# Designing a minibinder against a WbqC family protein

The target is a WbqC family protein.

Target sequence: MTAASPPRTAVIMQPTYLPYLGYFQLMAAASVFVFLDDVQFARRSWQSRNRILTAQGELMLTVPVKKHDRDTPIHAIQIDDSQPWRDKHLAAIRHAYGKRPFFAEGWAFISEQLARERDGGLADLTCGLTQAAAAQLGITPDFVRASDLKAPGARSEHLLAVCRAVEAQAYVSPMGSADYMEEDGVFQAADFPARFQPFRLVEYPQGRDPFTPYMGFVDALMNVGWDGMRALVAP

Starting minibinder: MELTLKALKESFSELFSFFKEFFEDNEDYEEKLLEALKNNDKKKYIKLFKEYFPDDPMLYEFFSMLFEKFREEFYNN

Backbone model:
Amino acid sequence: MTAASPPRTAVIMQPTYLPYLGYFQLMAAASVFVFLDDVQFARRSWQSRNRILTAQGELMLTVPVKKHDRDTPIHAIQIDDSQPWRDKHLAAIRHAYGKRPFFAEGWAFISEQLARERDGGLADLTCGLTQAAAAQLGITPDFVRASDLKAPGARSEHLLAVCRAVEAQAYVSPMGSADYMEEDGVFQAADFPARFQPFRLVEYPQGRDPFTPYMGFVDALMNVGWDGMRALVAP
Amino acid sequence: MELTLKALKESFSELFSFFKEFFEDNEDYEEKLLEALKNNDKKKYIKLFKEYFPDDPMLYEFFSMLFEKFREEFYNN
């Protein structure tokens, strides 16, 4: 047998609320996609919030979370459902996108996903919603939660341990990790293949000028539909 | 055009509000941010956020894009 299968490639990303298209471009490179839900939660990240674009500009949508200790990992964060955040997010999305070309298609998805009953964990929501969007995009890696792996270590050592736990042969990283991973040297010392993949930004008919990049994926969905999004995230 | 705090707030008000949220306990974050942008110092700009952000590579990619967007605004005056 002389034809080799592509290496089993891991992509490891923190669970993200309504991630921008670069998240899915990275996921499309994966044989196995690991939700890194065993690292510390930070309310000042994309873990619980992301942006939509209104006629008045960018609007941050934030999923409220219950009180927790500073060191609480993402997988242990609980949504504060005493606040009407689902109705607020849906109302904001409807207001922002109600006249966009693919509103009906996008609304059917986001309204179902936010109304869906789940176990109340933030990661249950964000991982579930992201997987549902991936399915619509035809992106079908093996999905894994890092919290199920019990991989040891921190930072680059943890990433390598996760790669080994899912039996990956190669790792693809977002560019934002490049400085850390190069300085740590962990993947190089282990002779474990790793590469960095930048976000390939392609402007789409957003209906607003100038084009505002890095919006949550709902912006693209409402403007170009699932078919258009597949073209934006394809390798 | 000259980069000022006023110009930044007018052009990127939602993003500036986002930055303020990050730097609630840093009295001079606005001056540090403006200085890094004025000096075209992307490393110092990214370092400013790494002190207060968790390790979220997608967030760092976003900050990198914003640095370039701010530079384009001032290089084209």

All structures and outcomes described here are predictions from a structural model, plausible but untested by experiment.

## Helix 5, helix 2 and the loop at binder position 56

The first candidate, Met65Arg, was predicted to bind far more weakly than the starting design. Met65, in the binder's helix 5, had rested against target Pro213 and Tyr214. With arginine the model could not place the binder reliably, suggesting that a charge suits this largely nonpolar patch poorly.

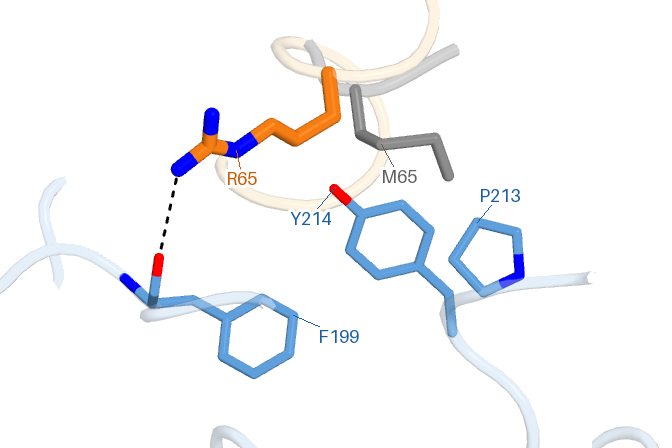
Met65Arg near target Phe199, Pro213 and Tyr214, with the old side chain gray, the new one orange and target residues blue. Dashes in these pictures mark polar contacts in a single prediction; the text follows the consensus of the predictions, so the two can differ.

With Glu14Ser in helix 2, computed binding went up, and this became the best design so far. Both side chains only grazed target Glu58, and binder Lys50 lost a salt bridge to target Asp179. The contacts do not explain the gain, though removing one acid from beside another may have eased repulsion.

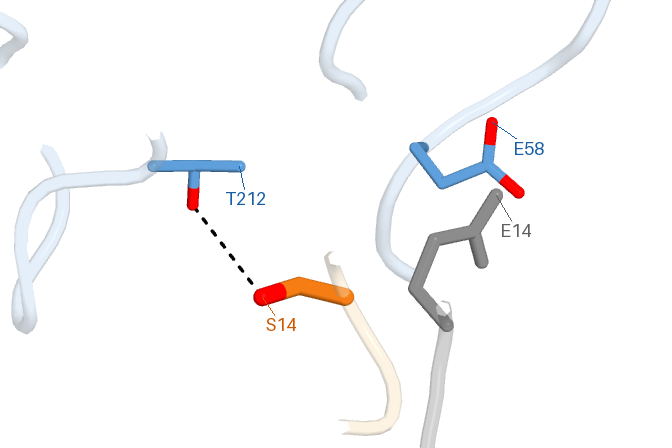
Glu14Ser near target Glu58 and Thr212, with the old binder laid onto the new pose.

Glu21Asp with Asp56Leu came out far behind in the prediction and was dropped. Binder Glu21 had only brushed target Arg44, whereas the loop residue Asp56 had touched target Ser45 and hydrogen-bonded to the backbone of Trp46. Leucine's side chain cannot make that bond, a possible cause, but no dependable pose emerged and the substitutions were not separated.

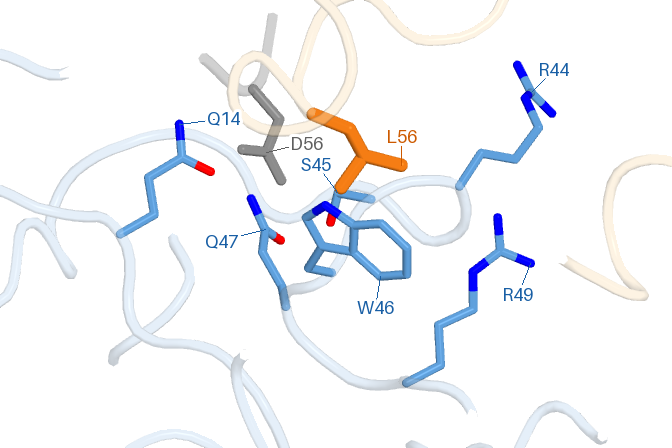
Asp56Leu near target Ser45, Trp46 and Gln47, with the variant laid onto the earlier pose.

## Helices 4 and 5 around target Gln14 and Trp46

Leu15Asn, Phe53Leu and Asp55Gln together were expected to enhance affinity, and all were carried forward. In helix 4, Gln55 kept its backbone hydrogen bond to target Gln14, added another to Gln47 and leaned on Ala42. Binder position 53 moved from target Arg44 to Gly176, while position 15 exchanged a faint contact with target Arg51 for one with Glu58. The richer contacts at 55 may have helped, but the credit belongs to the group.

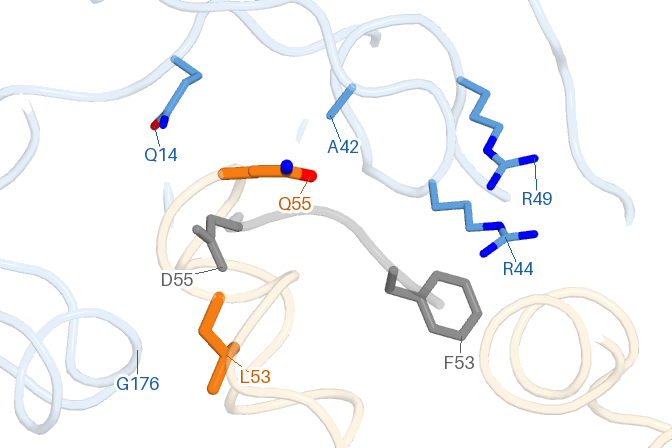
Asp55Gln and Phe53Leu near target Gln14, Ala42, Arg44 and Gly176.

Computed binding fell sharply with Leu59Ala and Tyr60Arg, and neither was kept. Binder Leu59 had covered target Ser45 and Trp46, but alanine scarcely reached the tryptophan. Binder Arg60 retained the tyrosine's contact with target Gly176 and lost Met175. Both substitutions thinned the nonpolar packing of helix 5, which probably accounts for the drop.

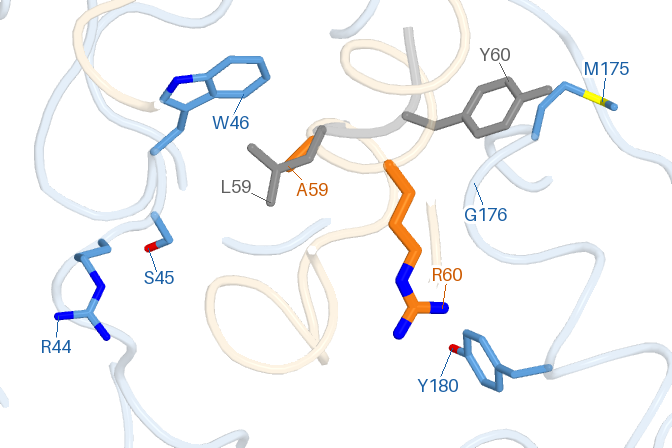
Tyr60Arg and Leu59Ala near target Ser45, Trp46, Met175 and Gly176.

The candidate with Phe62Tyr and Met65Tyr came out ahead in the prediction, becoming the best design so far. Binder Tyr62 kept the phenylalanine's packing against target Trp46 and Arg51, reached Tyr214 and added a hydrogen bond to Arg51. Binder Tyr65 lay on target Pro213 and Tyr214, as methionine had. The new bond and a broad, uncharged ring at 65 could each have contributed.

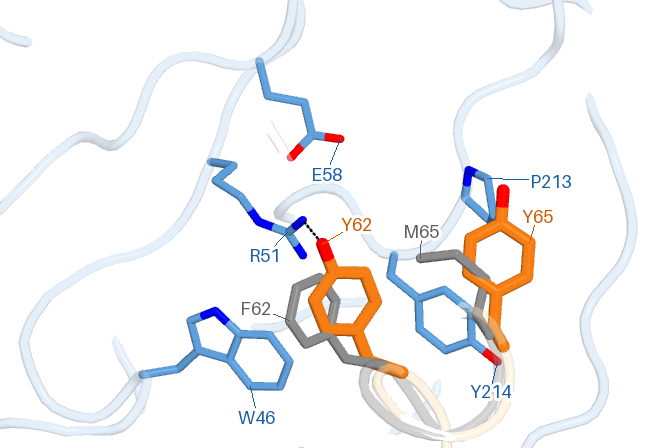
Phe62Tyr and Met65Tyr near target Trp46, Arg51, Pro213 and Tyr214.

## Binder positions 54 to 59 and the neighboring aromatics

Pro54Met with Met58Glu was predicted to bind much more weakly and was discarded. Binder Met58 had nestled among target Met13, Tyr20, Gly22, Tyr23 and Leu26. Glutamate hydrogen-bonded to target Thr16 and the Tyr20 backbone but left Met13, Gly22 and Leu26, and these bonds may not have repaid the cost of burying a charge. Binder Met54 stayed on target Tyr180 but lacked the proline's backbone bond to Gln14.

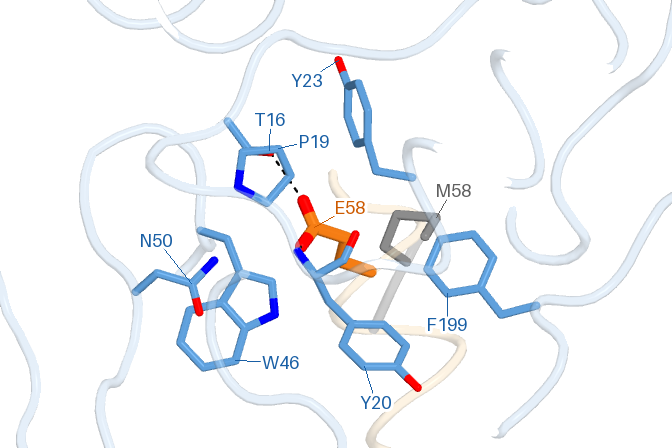
Met58Glu near target Thr16, Pro19, Tyr20, Tyr23 and Trp46.

Phe18Tyr and Pro54Asn were expected to reduce affinity, so they were set aside. Binder Tyr18 preserved packing on target Trp46, Arg49 and Met60, reached Arg51 and hydrogen-bonded to the Arg44 backbone. Binder Asn54, however, only skimmed target Gln14, Arg155 and Tyr180. That looser fit, along with a lost salt bridge between binder Asp25 and target Arg44, may have outweighed the additions.

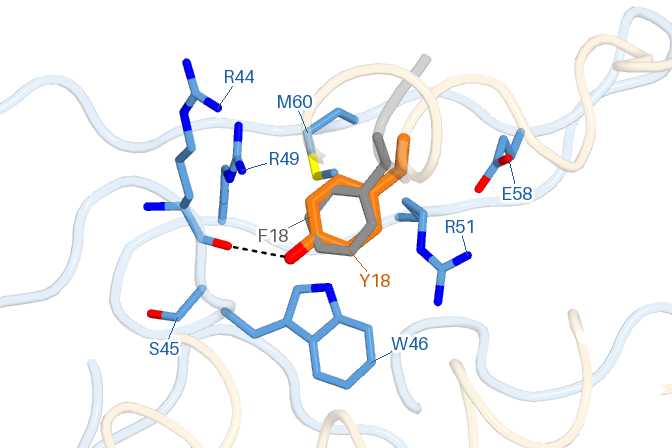
Phe18Tyr near target Arg44, Trp46, Arg49, Arg51 and Met60.

When Pro54Met was paired with Leu59His, computed binding went down, and the pair was not retained. Binder Met54 lay against target Arg155 and Tyr180, again without the backbone bond to Gln14. Binder His59 touched target Ser45 as well as Trp46, but binder Phe18 lost its contact with that tryptophan. Poorer nonpolar cover of Trp46 is one possible explanation.

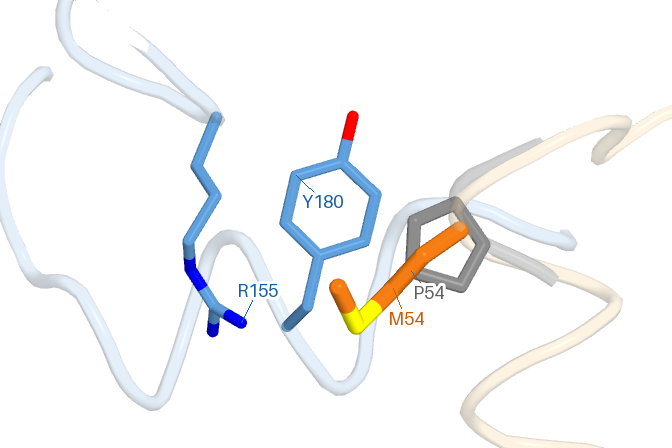
Pro54Met beside target Arg155 and Tyr180.

A candidate combining Gln55Phe, Leu59Phe and Glu61Met finished far behind in the prediction and went no further. Binder Phe55 traded target Gln47 and Ala42 for Ser177 and Tyr180, while Phe59 touched target Ser45 and Trp46. Binder Met61 lost the glutamate's hydrogen bond to the backbone of target Phe199 and its packing on Pro198 and Tyr214. Extra hydrophobic surface apparently could not replace these specific contacts, although no single cause was isolated.

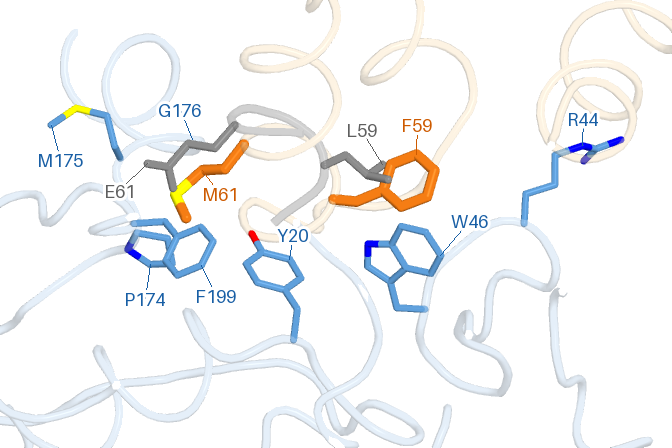
Glu61Met and Leu59Phe near target Trp46, Pro174, Met175 and Phe199.

Tyr52Phe with Tyr62Phe was predicted to bind more weakly, and both tyrosines stayed. Binder position 52 lost its hydrogen bond to target Arg44 and most of that contact. Position 62 kept its packing but lost the bond to target Arg51. Although binder Ser14 and Asn15 gained hydrogen bonds, the result suggests that at least one of the hydroxyls mattered.

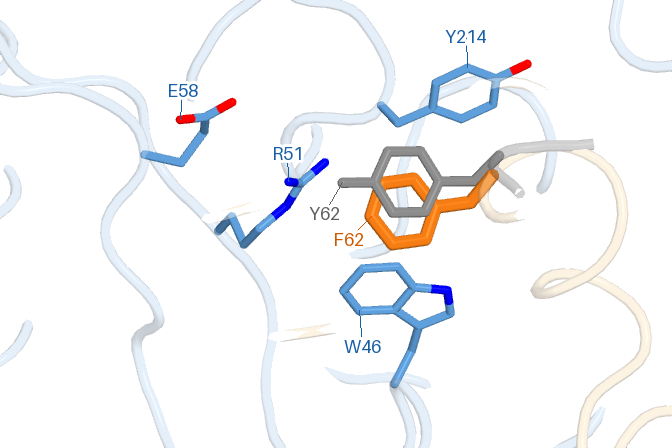
Tyr62Phe near target Trp46, Arg51 and Tyr214.

Pro57Gly alone sent computed binding steeply down and was dropped. Binder Pro57, at the start of helix 5, had fitted against target Pro174, Gly176 and Ser177, which glycine hardly touched. The ring probably supplied both a close-fitting surface and a rigid backbone.

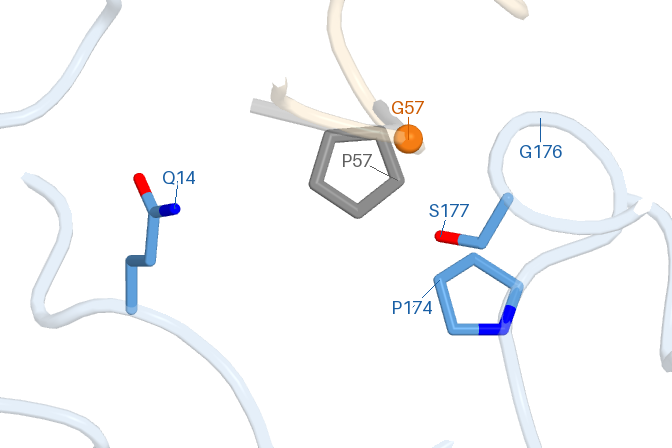
Pro57Gly near target Pro174, Gly176 and Ser177.

Phe18Ile, Asp25Glu and Met58Glu were together expected to reduce affinity greatly, and none was kept. Binder Glu25 maintained the salt bridge to target Arg44. Binder Ile18 held target Trp46 but lost Arg49 and Met60, and binder Glu58 packed only on target Tyr20. The reduced packing at 18 and 58 seems the likelier cause.

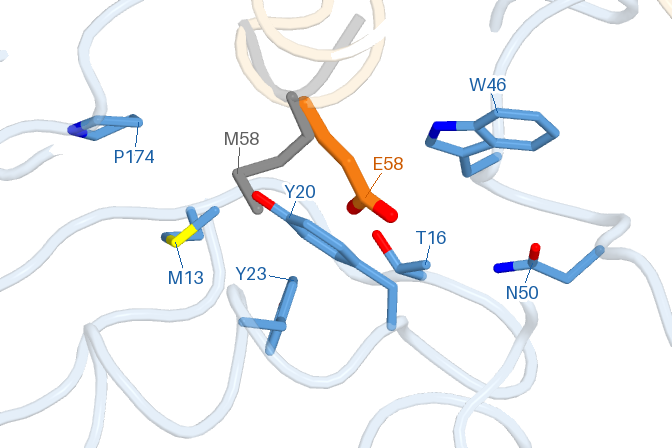
Met58Glu near target Met13, Tyr20, Tyr23 and Trp46.

The Asp56Gly candidate came out far behind in the prediction, so aspartate remained. Glycine made no lasting contact, giving up target Ser45 and the hydrogen bond to the Trp46 backbone, and the binder shifted on the target. Together with the earlier leucine variant, this suggests that Asp56 anchors the loop.

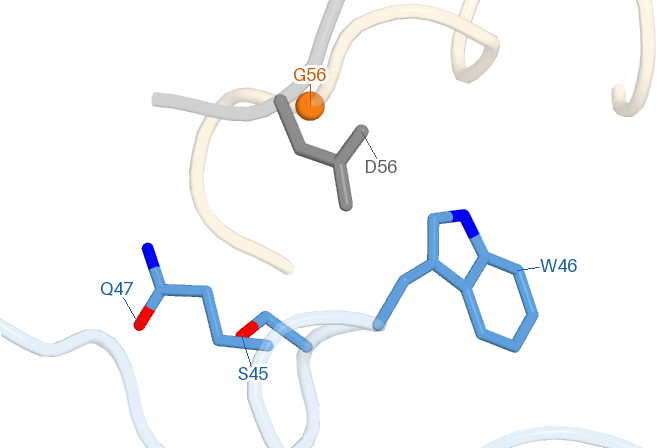
Asp56Gly near target Ser45, Trp46 and Gln47.

## The surface around target Trp46 and Tyr20

On its own, Leu59His was predicted to bind much more weakly and was discarded. Histidine touched target Ser45 in addition to leucine's partner Trp46, but the binder's Phe18 lost target Arg49 and its Asp25 lost the salt bridge to target Arg44. A polar ring may fit here less well than leucine. The contacts leave unclear why the loss was milder alongside Pro54Met.

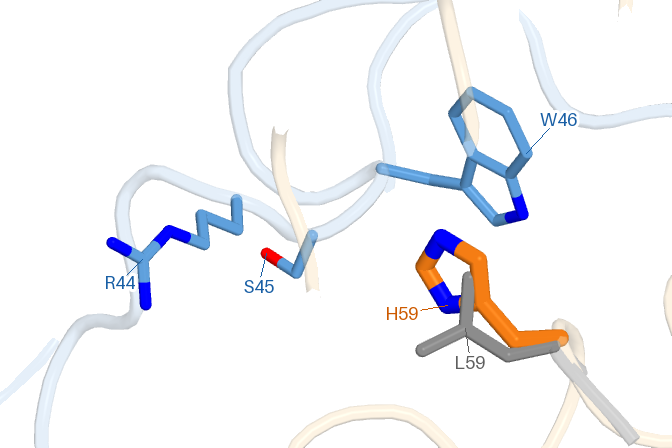
Leu59His near target Arg44, Ser45 and Trp46.

Combining Met58Glu and Leu59His also lowered computed binding sharply, and the best design so far stood. Binder His59 hydrogen-bonded to target Trp46, but binder Glu58 kept only Met13 and Tyr20 of the methionine's target partners, and the pose moved. The new bond apparently could not compensate for making both neighbors polar.

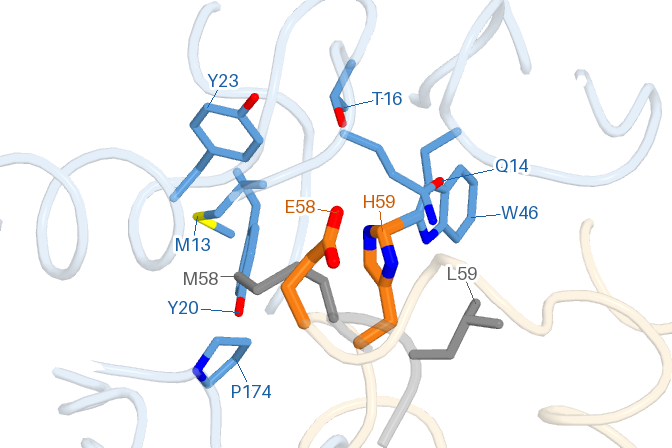
Met58Glu and Leu59His near target Met13, Tyr20, Tyr23 and Trp46.

Met58Glu by itself was expected to reduce affinity substantially and was not adopted. The glutamate lay against target Tyr20 and Trp46, abandoning Met13, Gly22, Tyr23 and Leu26 and losing the backbone bond to Tyr20. This substitution was thus sufficient for a large predicted loss, probably because the pocket favors an uncharged, hydrophobic occupant.

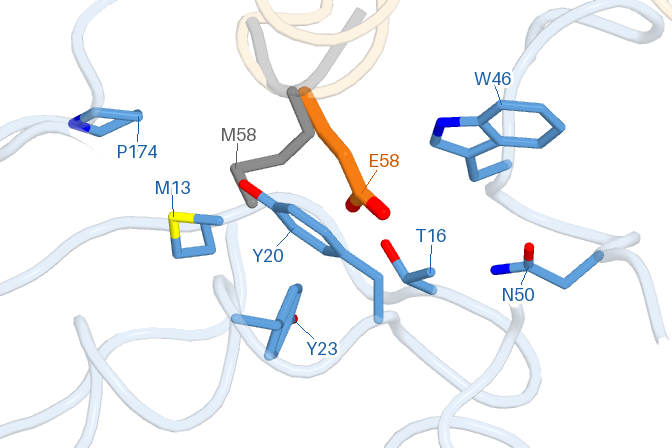
Met58Glu near target Met13, Tyr20, Tyr23 and Trp46.

With Phe18Ala, Met58Gln and Tyr62Phe, the candidate fell far behind in the prediction and was set aside. The pose shifted, and binder Ala18 lost the ring's packing, making only a backbone bond to target Glu58. Binder Gln58 missed target Gly22, Tyr23 and Leu26, while binder Phe62 lost target Trp46 and the bond to Arg51. Any of these could have contributed, so the cost of glutamine alone remains unknown.

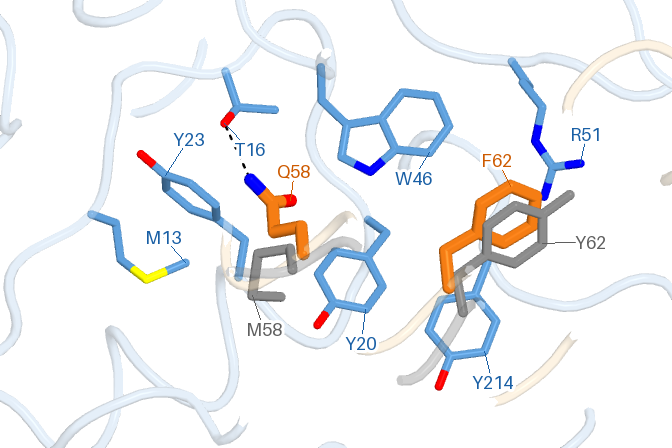
Met58Gln and Tyr62Phe near target Met13, Tyr20, Trp46, Arg51 and Tyr214.

## What the predictions favor

The best design overall carried Glu14Ser, Leu15Asn, Phe53Leu, Asp55Gln, Phe62Tyr and Met65Tyr. It was predicted to bind far more tightly than the starting design, with a confidently modelled interface.

Final minibinder: MELTLKALKESFSSNFSFFKEFFEDNEDYEEKLLEALKNNDKKKYIKLFKEYLPQDPMLYEYFSYLFEKFREEFYNN

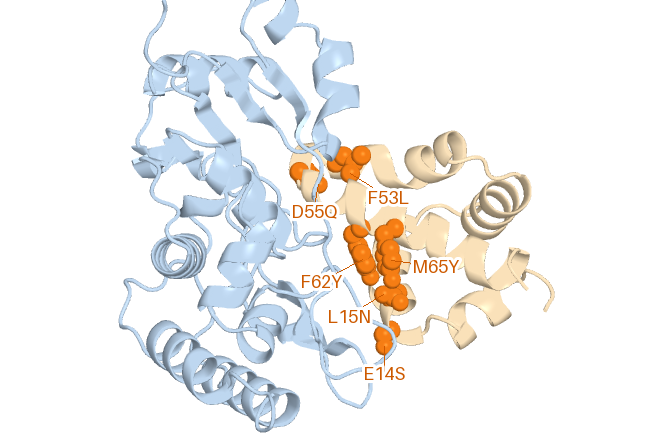
The final complex, with the target pale blue, the binder pale orange and side chains that differ from the start as orange spheres.

The predictions favor a hydrophobic center on the binder: methionine at 58 in the target pocket lined by Met13, Tyr20, Tyr23 and Leu26, and leucine at 59 on target Trp46. Just before these, Asp56 bonds to the target backbone and Pro57 fits against target Pro174, Gly176 and Ser177. Single substitutions support each of these choices. They also argue against an acid at 14 and against arginine at 65, where methionine and tyrosine both fitted.

Evidence from combined substitutions is less certain. It favors binder Phe18 against target Trp46, Arg49 and Met60, tyrosines at 52 and 62 bonding to target Arg44 and Arg51, and Tyr60 against target Met175. It also supports Pro54 and Gln55 beside target Gln14, and Glu61 bonding to the backbone of target Phe199.

The changes to avoid are a buried acid at 58, histidine at 59 and glycine at 56 or 57. New hydrogen bonds did not rescue predicted binding when the central packing was lost.